Mutating a minibinder against a DinB family protein

The target was a DinB family protein from Poribacteria bacterium.

Target sequence: MNQTDKNTDERQTNLKIERAISLQMEEIIPKMQELADSYNLSNERSPFRNVLNVATDPGSGIEVTKNYIRYQLGRRGANRMWQDTADGDTTFATALVEKIEELSTDAENIVKSIDSNNPPNKDQIQKVHLRLMQLYLGNLARYQVYLAKEGGNN

Starting binder: SSKIIEALEKILEYLEANAGSPNVREAAIYLKAFINELEDNEDEGYSEDDLEDQAEDFLEFLQEILSNEGFNLEELFKEYL

Predicted starting complex, target first:
Amino acid sequence: MNQTDKNTDERQTNLKIERAISLQMEEIIPKMQELADSYNLSNERSPFRNVLNVATDPGSGIEVTKNYIRYQLGRRGANRMWQDTADGDTTFATALVEKIEELSTDAENIVKSIDSNNPPNKDQIQKVHLRLMQLYLGNLARYQVYLAKEGGNN
Amino acid sequence: SSKIIEALEKILEYLEANAGSPNVREAAIYLKAFINELEDNEDEGYSEDDLEDQAEDFLEFLQEILSNEGFNLEELFKEYL
């Protein structure tokens, strides 16, 4: 296989992965909304823009982002949404970290679906997991704006 | 902008100029996001003393990430403040 064929194969694999991510987000977004609906996210000031900035920084990753979310749980001056337990005993910060971790299963399934003849590449799984987390947090940020206006107006 | 935020921005520049290790890069990412959060808190009416306390607590968190890197963030903060 010459260099042109390798570049074509890699590009087609990346396009298939991007399509699979988009399709999987149709299932992930409703689950994100169920999580958000179970907590009181009506605070006027959303914390998710800053978390999204951490998640999308070129030097960032899954563990960096999870660590930042966990830090919010105990720090002075943090948005109170992070500590909210609604009627349960799991804080929103903890629940969000768990959802981010669960996205690794979606990432693995996506990579396996593209090439079932080879073991999934760990680097590809990591890249898909990161992209899914970024999309999850972006959709959560937009949905929180909706919840804040609906809840705050009451 | 408050002098607290300006001092943190100088610390960010220092970390970015010295980002030779993954730990220093990680600390810079968190500090950048924290500066935005502190600006939001300033807009919400937190006092300068409250902002300083929040910054000092946050710098203790960063200092743990930067353990054994040779930085003293408290001294830098006091110098830039």

All structures and outcomes here are computed predictions, with no binding measurements behind them.

The first mutant was F61H, in helix 3 of the binder, where the phenylalanine lay against target Y71. Predicted binding was preserved, and the starting design remained the running best. Histidine kept the Y71 contact, although binder Y30 lost its hydrogen bond to target N67. A smaller, more polar ring apparently sufficed beside this tyrosine.

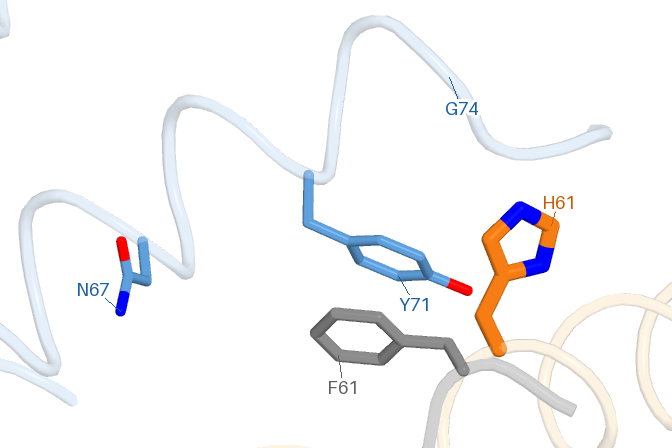
F61H with target N67, Y71 and G74; in the close-ups the old side chain is gray, the new one orange and the target's residues blue. Throughout, dashed lines are the polar contacts of just the one model drawn; some don't hold up in repeat predictions, and the text doesn't count them.

I4A shortened an isoleucine in helix 1 that had no steady contact with the target. The predicted outcome was an improvement, and this mutant became the running best. Alanine stayed clear of the target too, but binder E37 gained a hydrogen bond to target N50. Any benefit was presumably indirect, perhaps through how the binder's helices settled together.

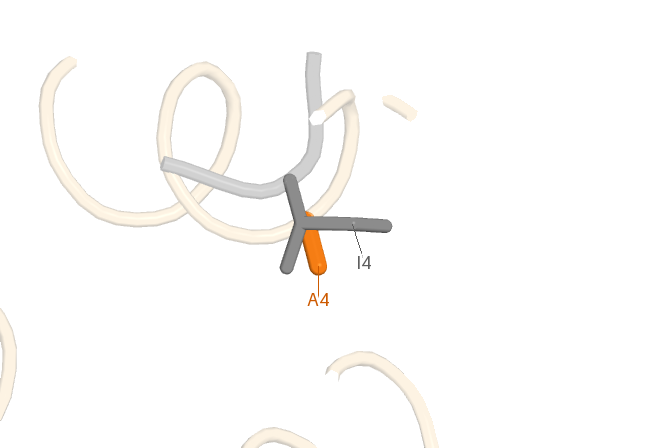
The I4A site, with no target residue near enough to be drawn.

I29E+N36Y changed two positions in helix 2. I29 had nestled against target V54, D57, G59 and S60, while N36 only grazed target R49, N50 and N53. The pair left the modelled hold far looser than in the running best, with no reliable placement of the binder. A carboxylate beside target D57 could have been repelled, or the tyrosine could have been too bulky; this mutant could not separate the two.

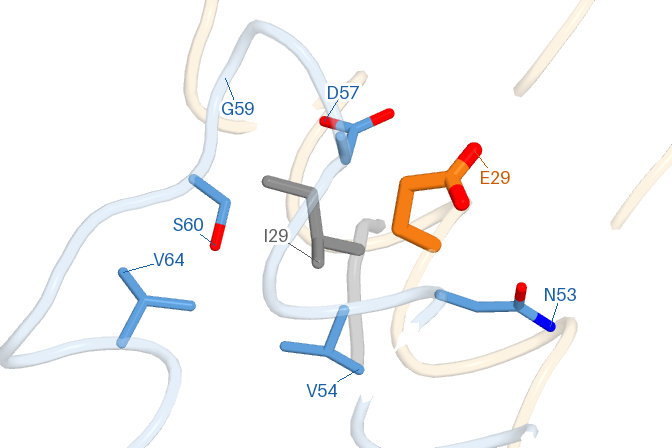
I29E with target N53, V54, D57, G59, S60 and V64.

In N41H+Q54R, the helix 2 asparagine had hydrogen-bonded to target R45 and the backbone of G77, and the helix 3 glutamine had rested on target R76. Predicted binding was impaired. H41 found no steady partner, and R54 merely brushed G77. Binder F58 picked up target R75, but binder E37 lost its hydrogen bonds to target N50 and Y68. Either the missing asparagine bonds or a positive charge near the target's arginines might have been responsible.

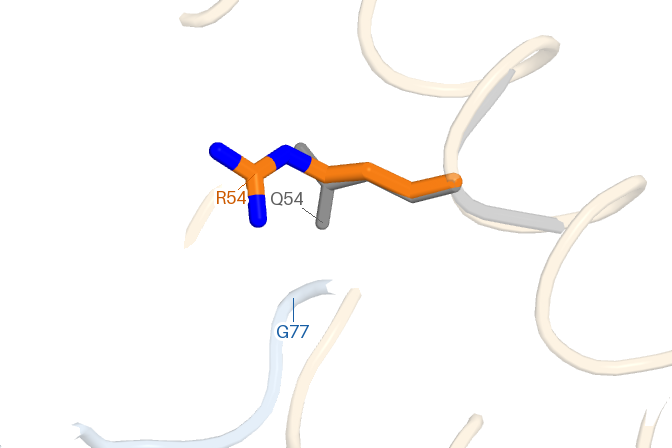
Q54R with target G77, the old binder laid onto the new pose.

A33L enlarged a helix 2 alanine that sat against target Y68. The computed outcome was a large loss, and the complex no longer had a trustworthy pose. The helix probably approached the target too closely here to leave room for a leucine.

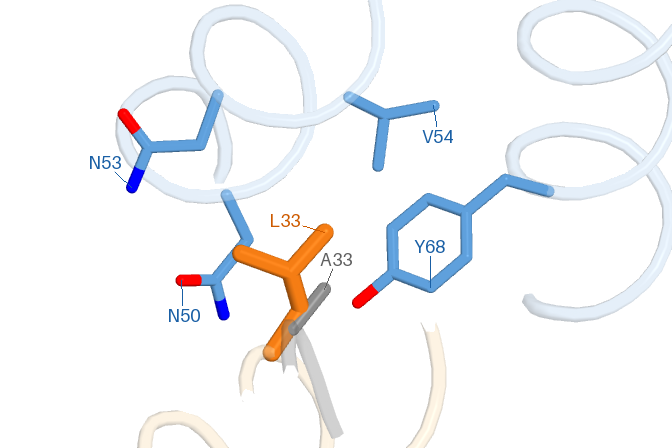
A33L with target N50, N53, V54 and Y68.

E26F replaced a helix 2 glutamate that leaned on target V64. It left the predicted hold far looser than in the running best. Phenylalanine still touched V64, so the contacts did not explain the drop, even though an aromatic ring beside a valine might have seemed a natural match.

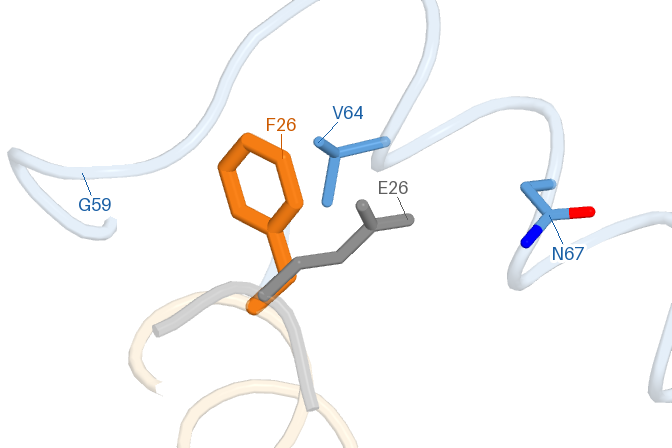
E26F with target G59, V64 and N67.

F34Y+Y46R altered a helix 2 phenylalanine lying against target R75 and a loop tyrosine that just reached target G77. Modelled binding was impaired. Y34 kept the R75 contact, whereas R46 had no lasting partner. Binder F58 gained target R75, and binder E37 again lost its bonds to target N50 and Y68. An added arginine might have suited the neighborhood of target R75 and R76 poorly, but the pair did not isolate either mutation.

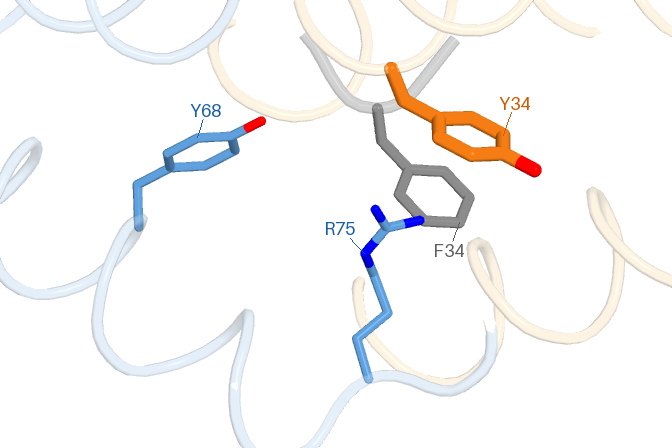
F34Y with target Y68 and R75.

I29A trimmed the isoleucine that spanned target V54, D57, G59 and S60. The predicted outcome was a large loss. Alanine reached only D57, and a new contact between binder Y30 and target V54 did not compensate. With no charge introduced, the likely cause was the removal of nonpolar bulk that had filled this patch.

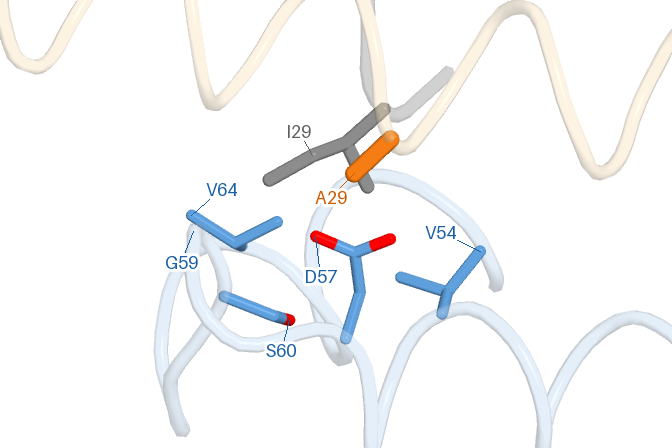
I29A with target V54, D57, G59, S60 and V64.

N36G removed the helix 2 side chain that skimmed target R49, N50 and N53. It left the computed hold tighter, and the mutant, which also carried I4A, became the running best. Glycine itself hardly touched R49 and N50, but binder A33 now met target N50, F34 met Y71, and E37 lay against R75, while binder D40 came off target R45. Glycine usually costs helix stability, but here the freed space may have let the helix seat more snugly.

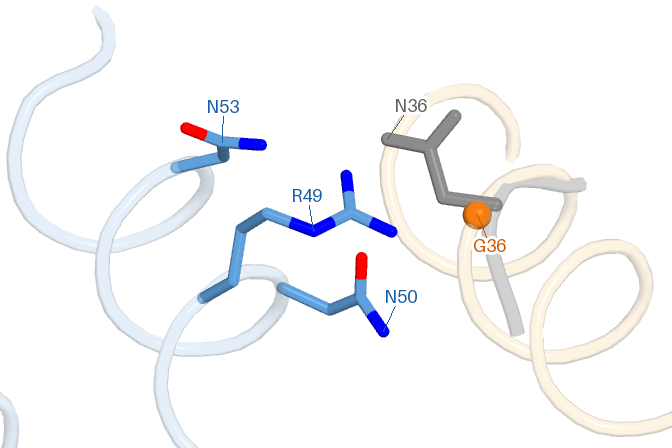
N36G with target R49, N50 and N53.

E44P replaced the glutamate at the end of helix 2, which lay along target R45 and formed a salt bridge with it. Predicted binding was severely impaired. Proline made no steady contact, binder F34 left target Y71, and binder E37 lost its hydrogen bonds to target N50 and Y68. Besides removing the charge, proline may have distorted the backbone, which would account for losses further along the helix.

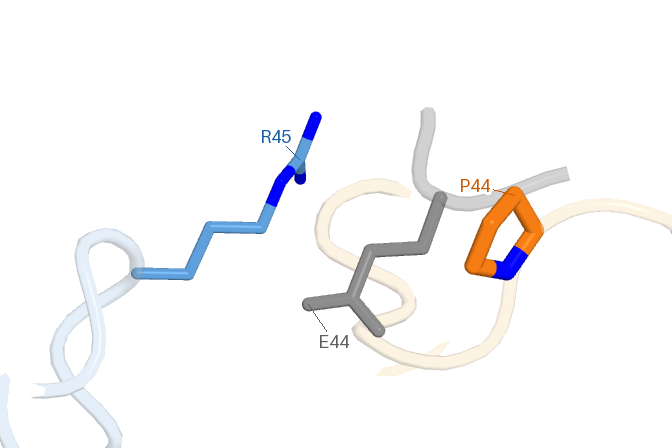
E44P with target R45.

I29M exchanged the isoleucine on target V54, D57, G59 and S60 for a longer, unbranched nonpolar residue. The modelled outcome was a loss, though a milder one than with alanine. Methionine kept V54, D57 and S60 and reached target V64, but gave up G59. Greasy bulk evidently went only so far, and isoleucine's compact, branched shape seemed to fit better.

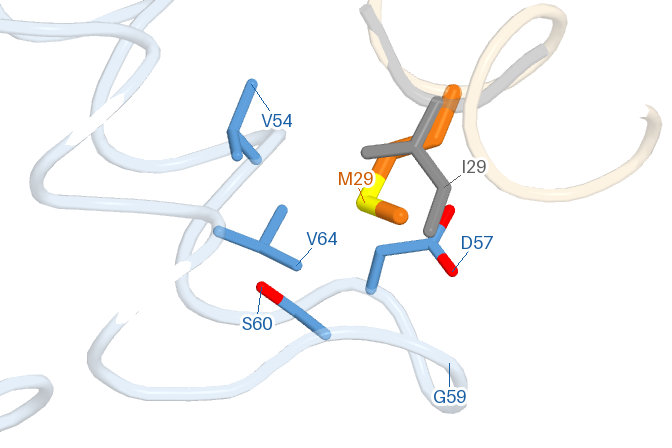
I29M with target V54, D57, G59, S60 and V64.

E37A truncated the helix 2 glutamate that hydrogen-bonded to target N50 and Y68 and made a salt bridge with R75. It left the predicted hold looser than in the running best. Alanine scarcely reached those residues. Binder N41 gained a hydrogen bond to target R75 and closer contact with G77, and binder D40 returned to target R45, but these apparently could not replace a carboxylate tying the target's polar groups together.

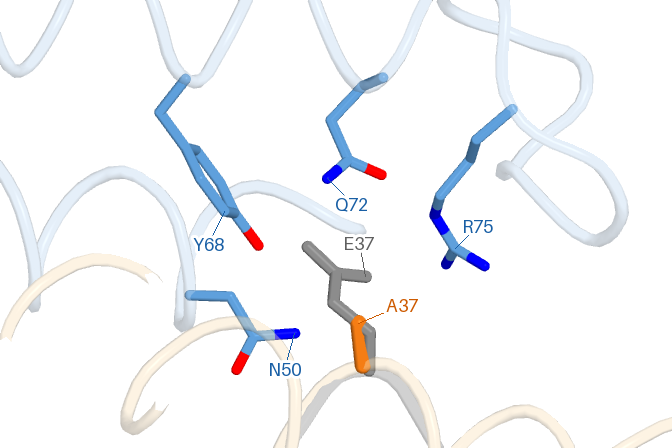
E37A with target N50, Y68, Q72 and R75.

Q54E put a negative charge on the helix 3 glutamine that rested against target R76. Computed binding was impaired. The glutamate kept that contact and added a salt bridge to target R75, while binder Y46 lost its contact with target G77. The new ion pair may not have repaid the cost of placing another charge on an already acidic face, although the contacts alone did not settle the reason.

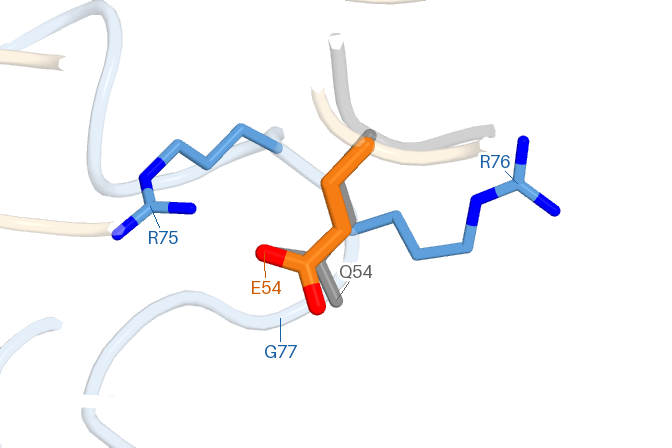
Q54E with target R75, R76 and G77.

Y46F+D53Q changed the loop tyrosine lying on target G77 and a helix 3 aspartate that was salt-bridged to target R76. The predicted outcome was an improvement, and both mutations joined I4A and N36G in the running best. F46 stayed on G77, and Q53 still lay against R76 without the salt bridge. Shedding a hydroxyl or a charge might have lowered the cost of displacing water, but neither mutation could be credited alone.

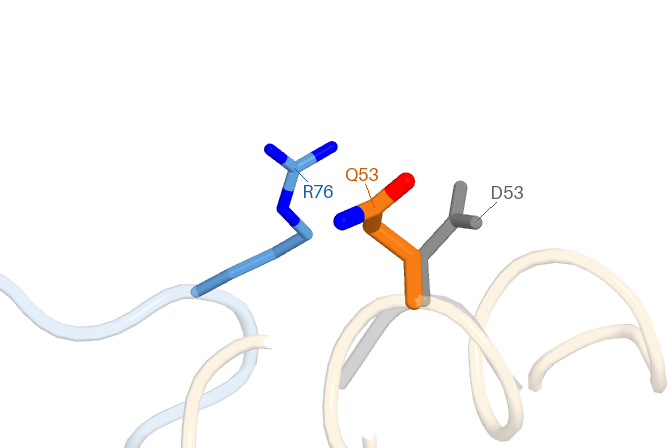
D53Q with target R76.

K32R replaced a helix 2 lysine that by then made only glancing contact with target D57. It left the modelled hold about as it was, and the running best kept its lysine. Arginine formed a salt bridge with target D57, but an ion pair at the rim, competing with water, probably added little.

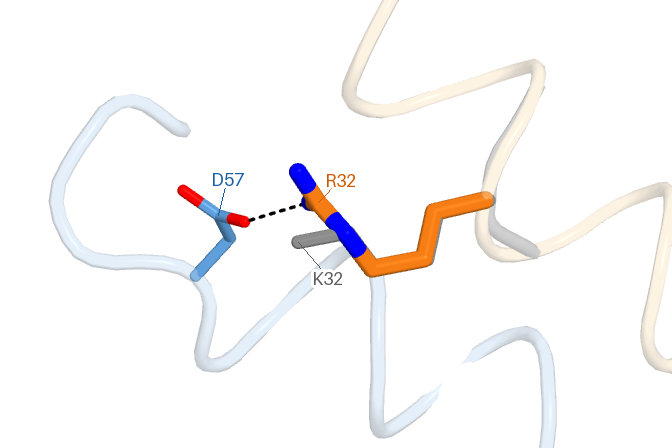
K32R with target D57.

Q53N shortened the binder glutamine lying against target R76. Predicted binding was preserved, and the running best was unchanged. Asparagine maintained the contact, suggesting that the exact length of a neutral amide mattered little here.

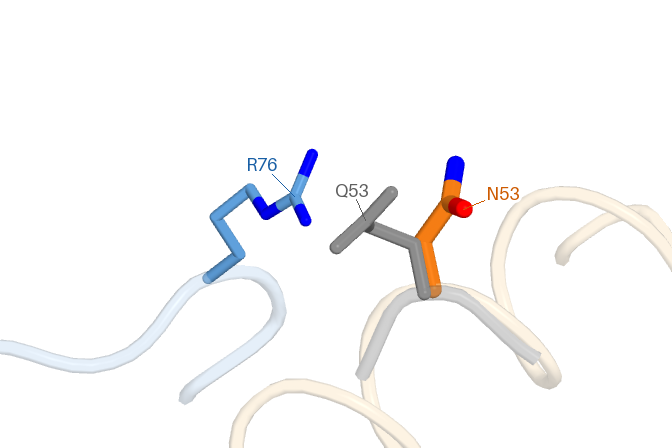
Q53N with target R76.

D40A removed a helix 2 carboxylate that, in the running best, formed a salt bridge with target R49 and a hydrogen bond with N50. The computed outcome was a loss. Alanine made neither interaction and only grazed target R45. This basic, polar stretch of the target seemed to call for an acidic partner.

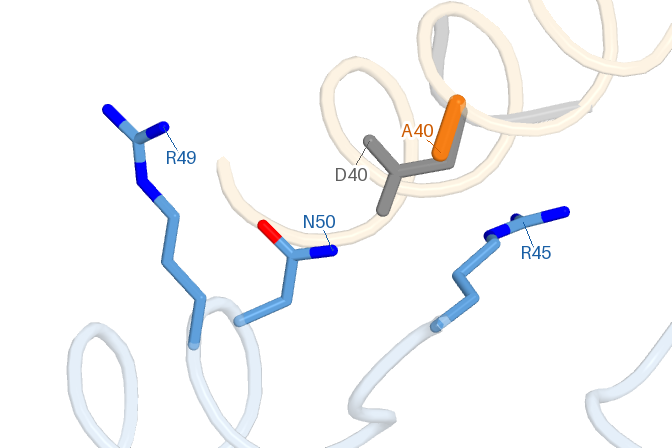
D40A with target R45, R49 and N50.

F34Y, now on its own, added a hydroxyl to the binder ring lying against target Y71 and R75. It left the predicted hold about as it was, and phenylalanine was retained. Tyrosine kept R75 but not Y71. This tolerance pointed toward Y46R as the cause of the earlier loss with F34Y+Y46R, though the binder had changed in between.

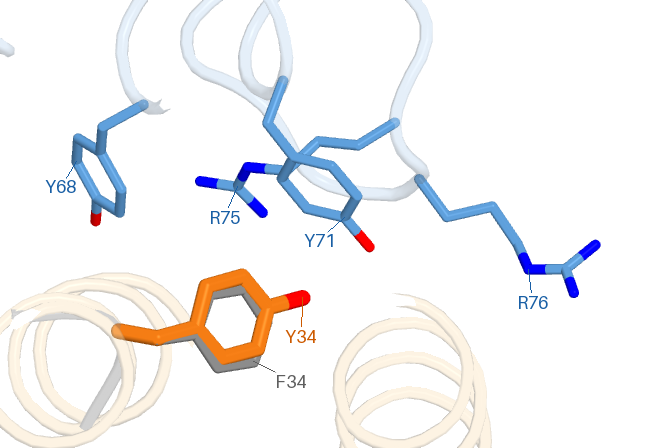
F34Y with target Y68, Y71, R75 and R76.

The best design overall was I4A+N36G+Y46F+D53Q, which had a confidently modelled interface and was predicted to bind far better than the starting binder.

Final binder: SSKAIEALEKILEYLEANAGSPNVREAAIYLKAFIGELEDNEDEGFSEDDLEQQAEDFLEFLQEILSNEGFNLEELFKEYL

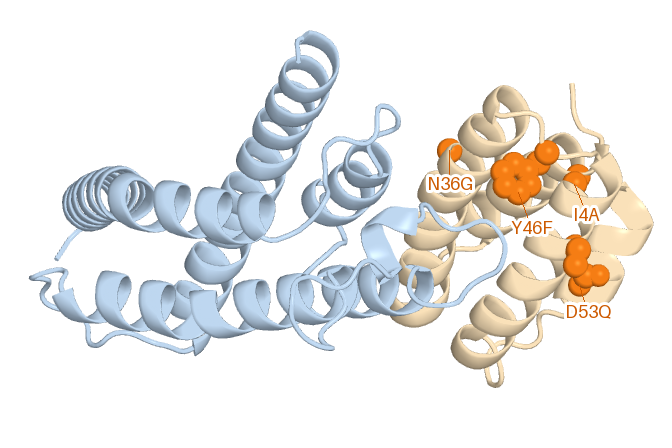
The whole final complex, with the target pale blue, the binder pale orange and the side chains that differ from the start as orange spheres.

The predictions favored a binder whose helix 2 fitted the target closely. That meant a branched nonpolar isoleucine at 29 against target V54, D57, G59 and S60, a small alanine at 33 against target N50 and Y68, and glycine at 36. Aromatic rings flanked these: binder Y30 on target V64, N67 and Y68, and binder F34, F58 and F61 around target Y71. Tyrosine was tolerated at 34 and histidine at 61. Away from the interface, alanine was preferred to isoleucine at 4.

The target's arginines favored acids at particular binder positions: E37 for R75, along with N50 and Y68; D40 for R49 and N50; and E44 for R45. Binder D57 also paired with target R76, though it was never varied. Near target R76 and G77, the preferred combination was neutral, with binder N41, F46, Q54 and an amide at 53.

The predictions argued against shrinking or reshaping I29, enlarging A33, placing phenylalanine at 26 or proline at 44, and stripping the carboxylates from 37 or 40. Both mutants that added an arginine near target G77 also fared worse, although each carried a second mutation. Extra salt bridges were no sure gain, since the one from position 32 left predicted binding unchanged and the one from position 54 came with a loss.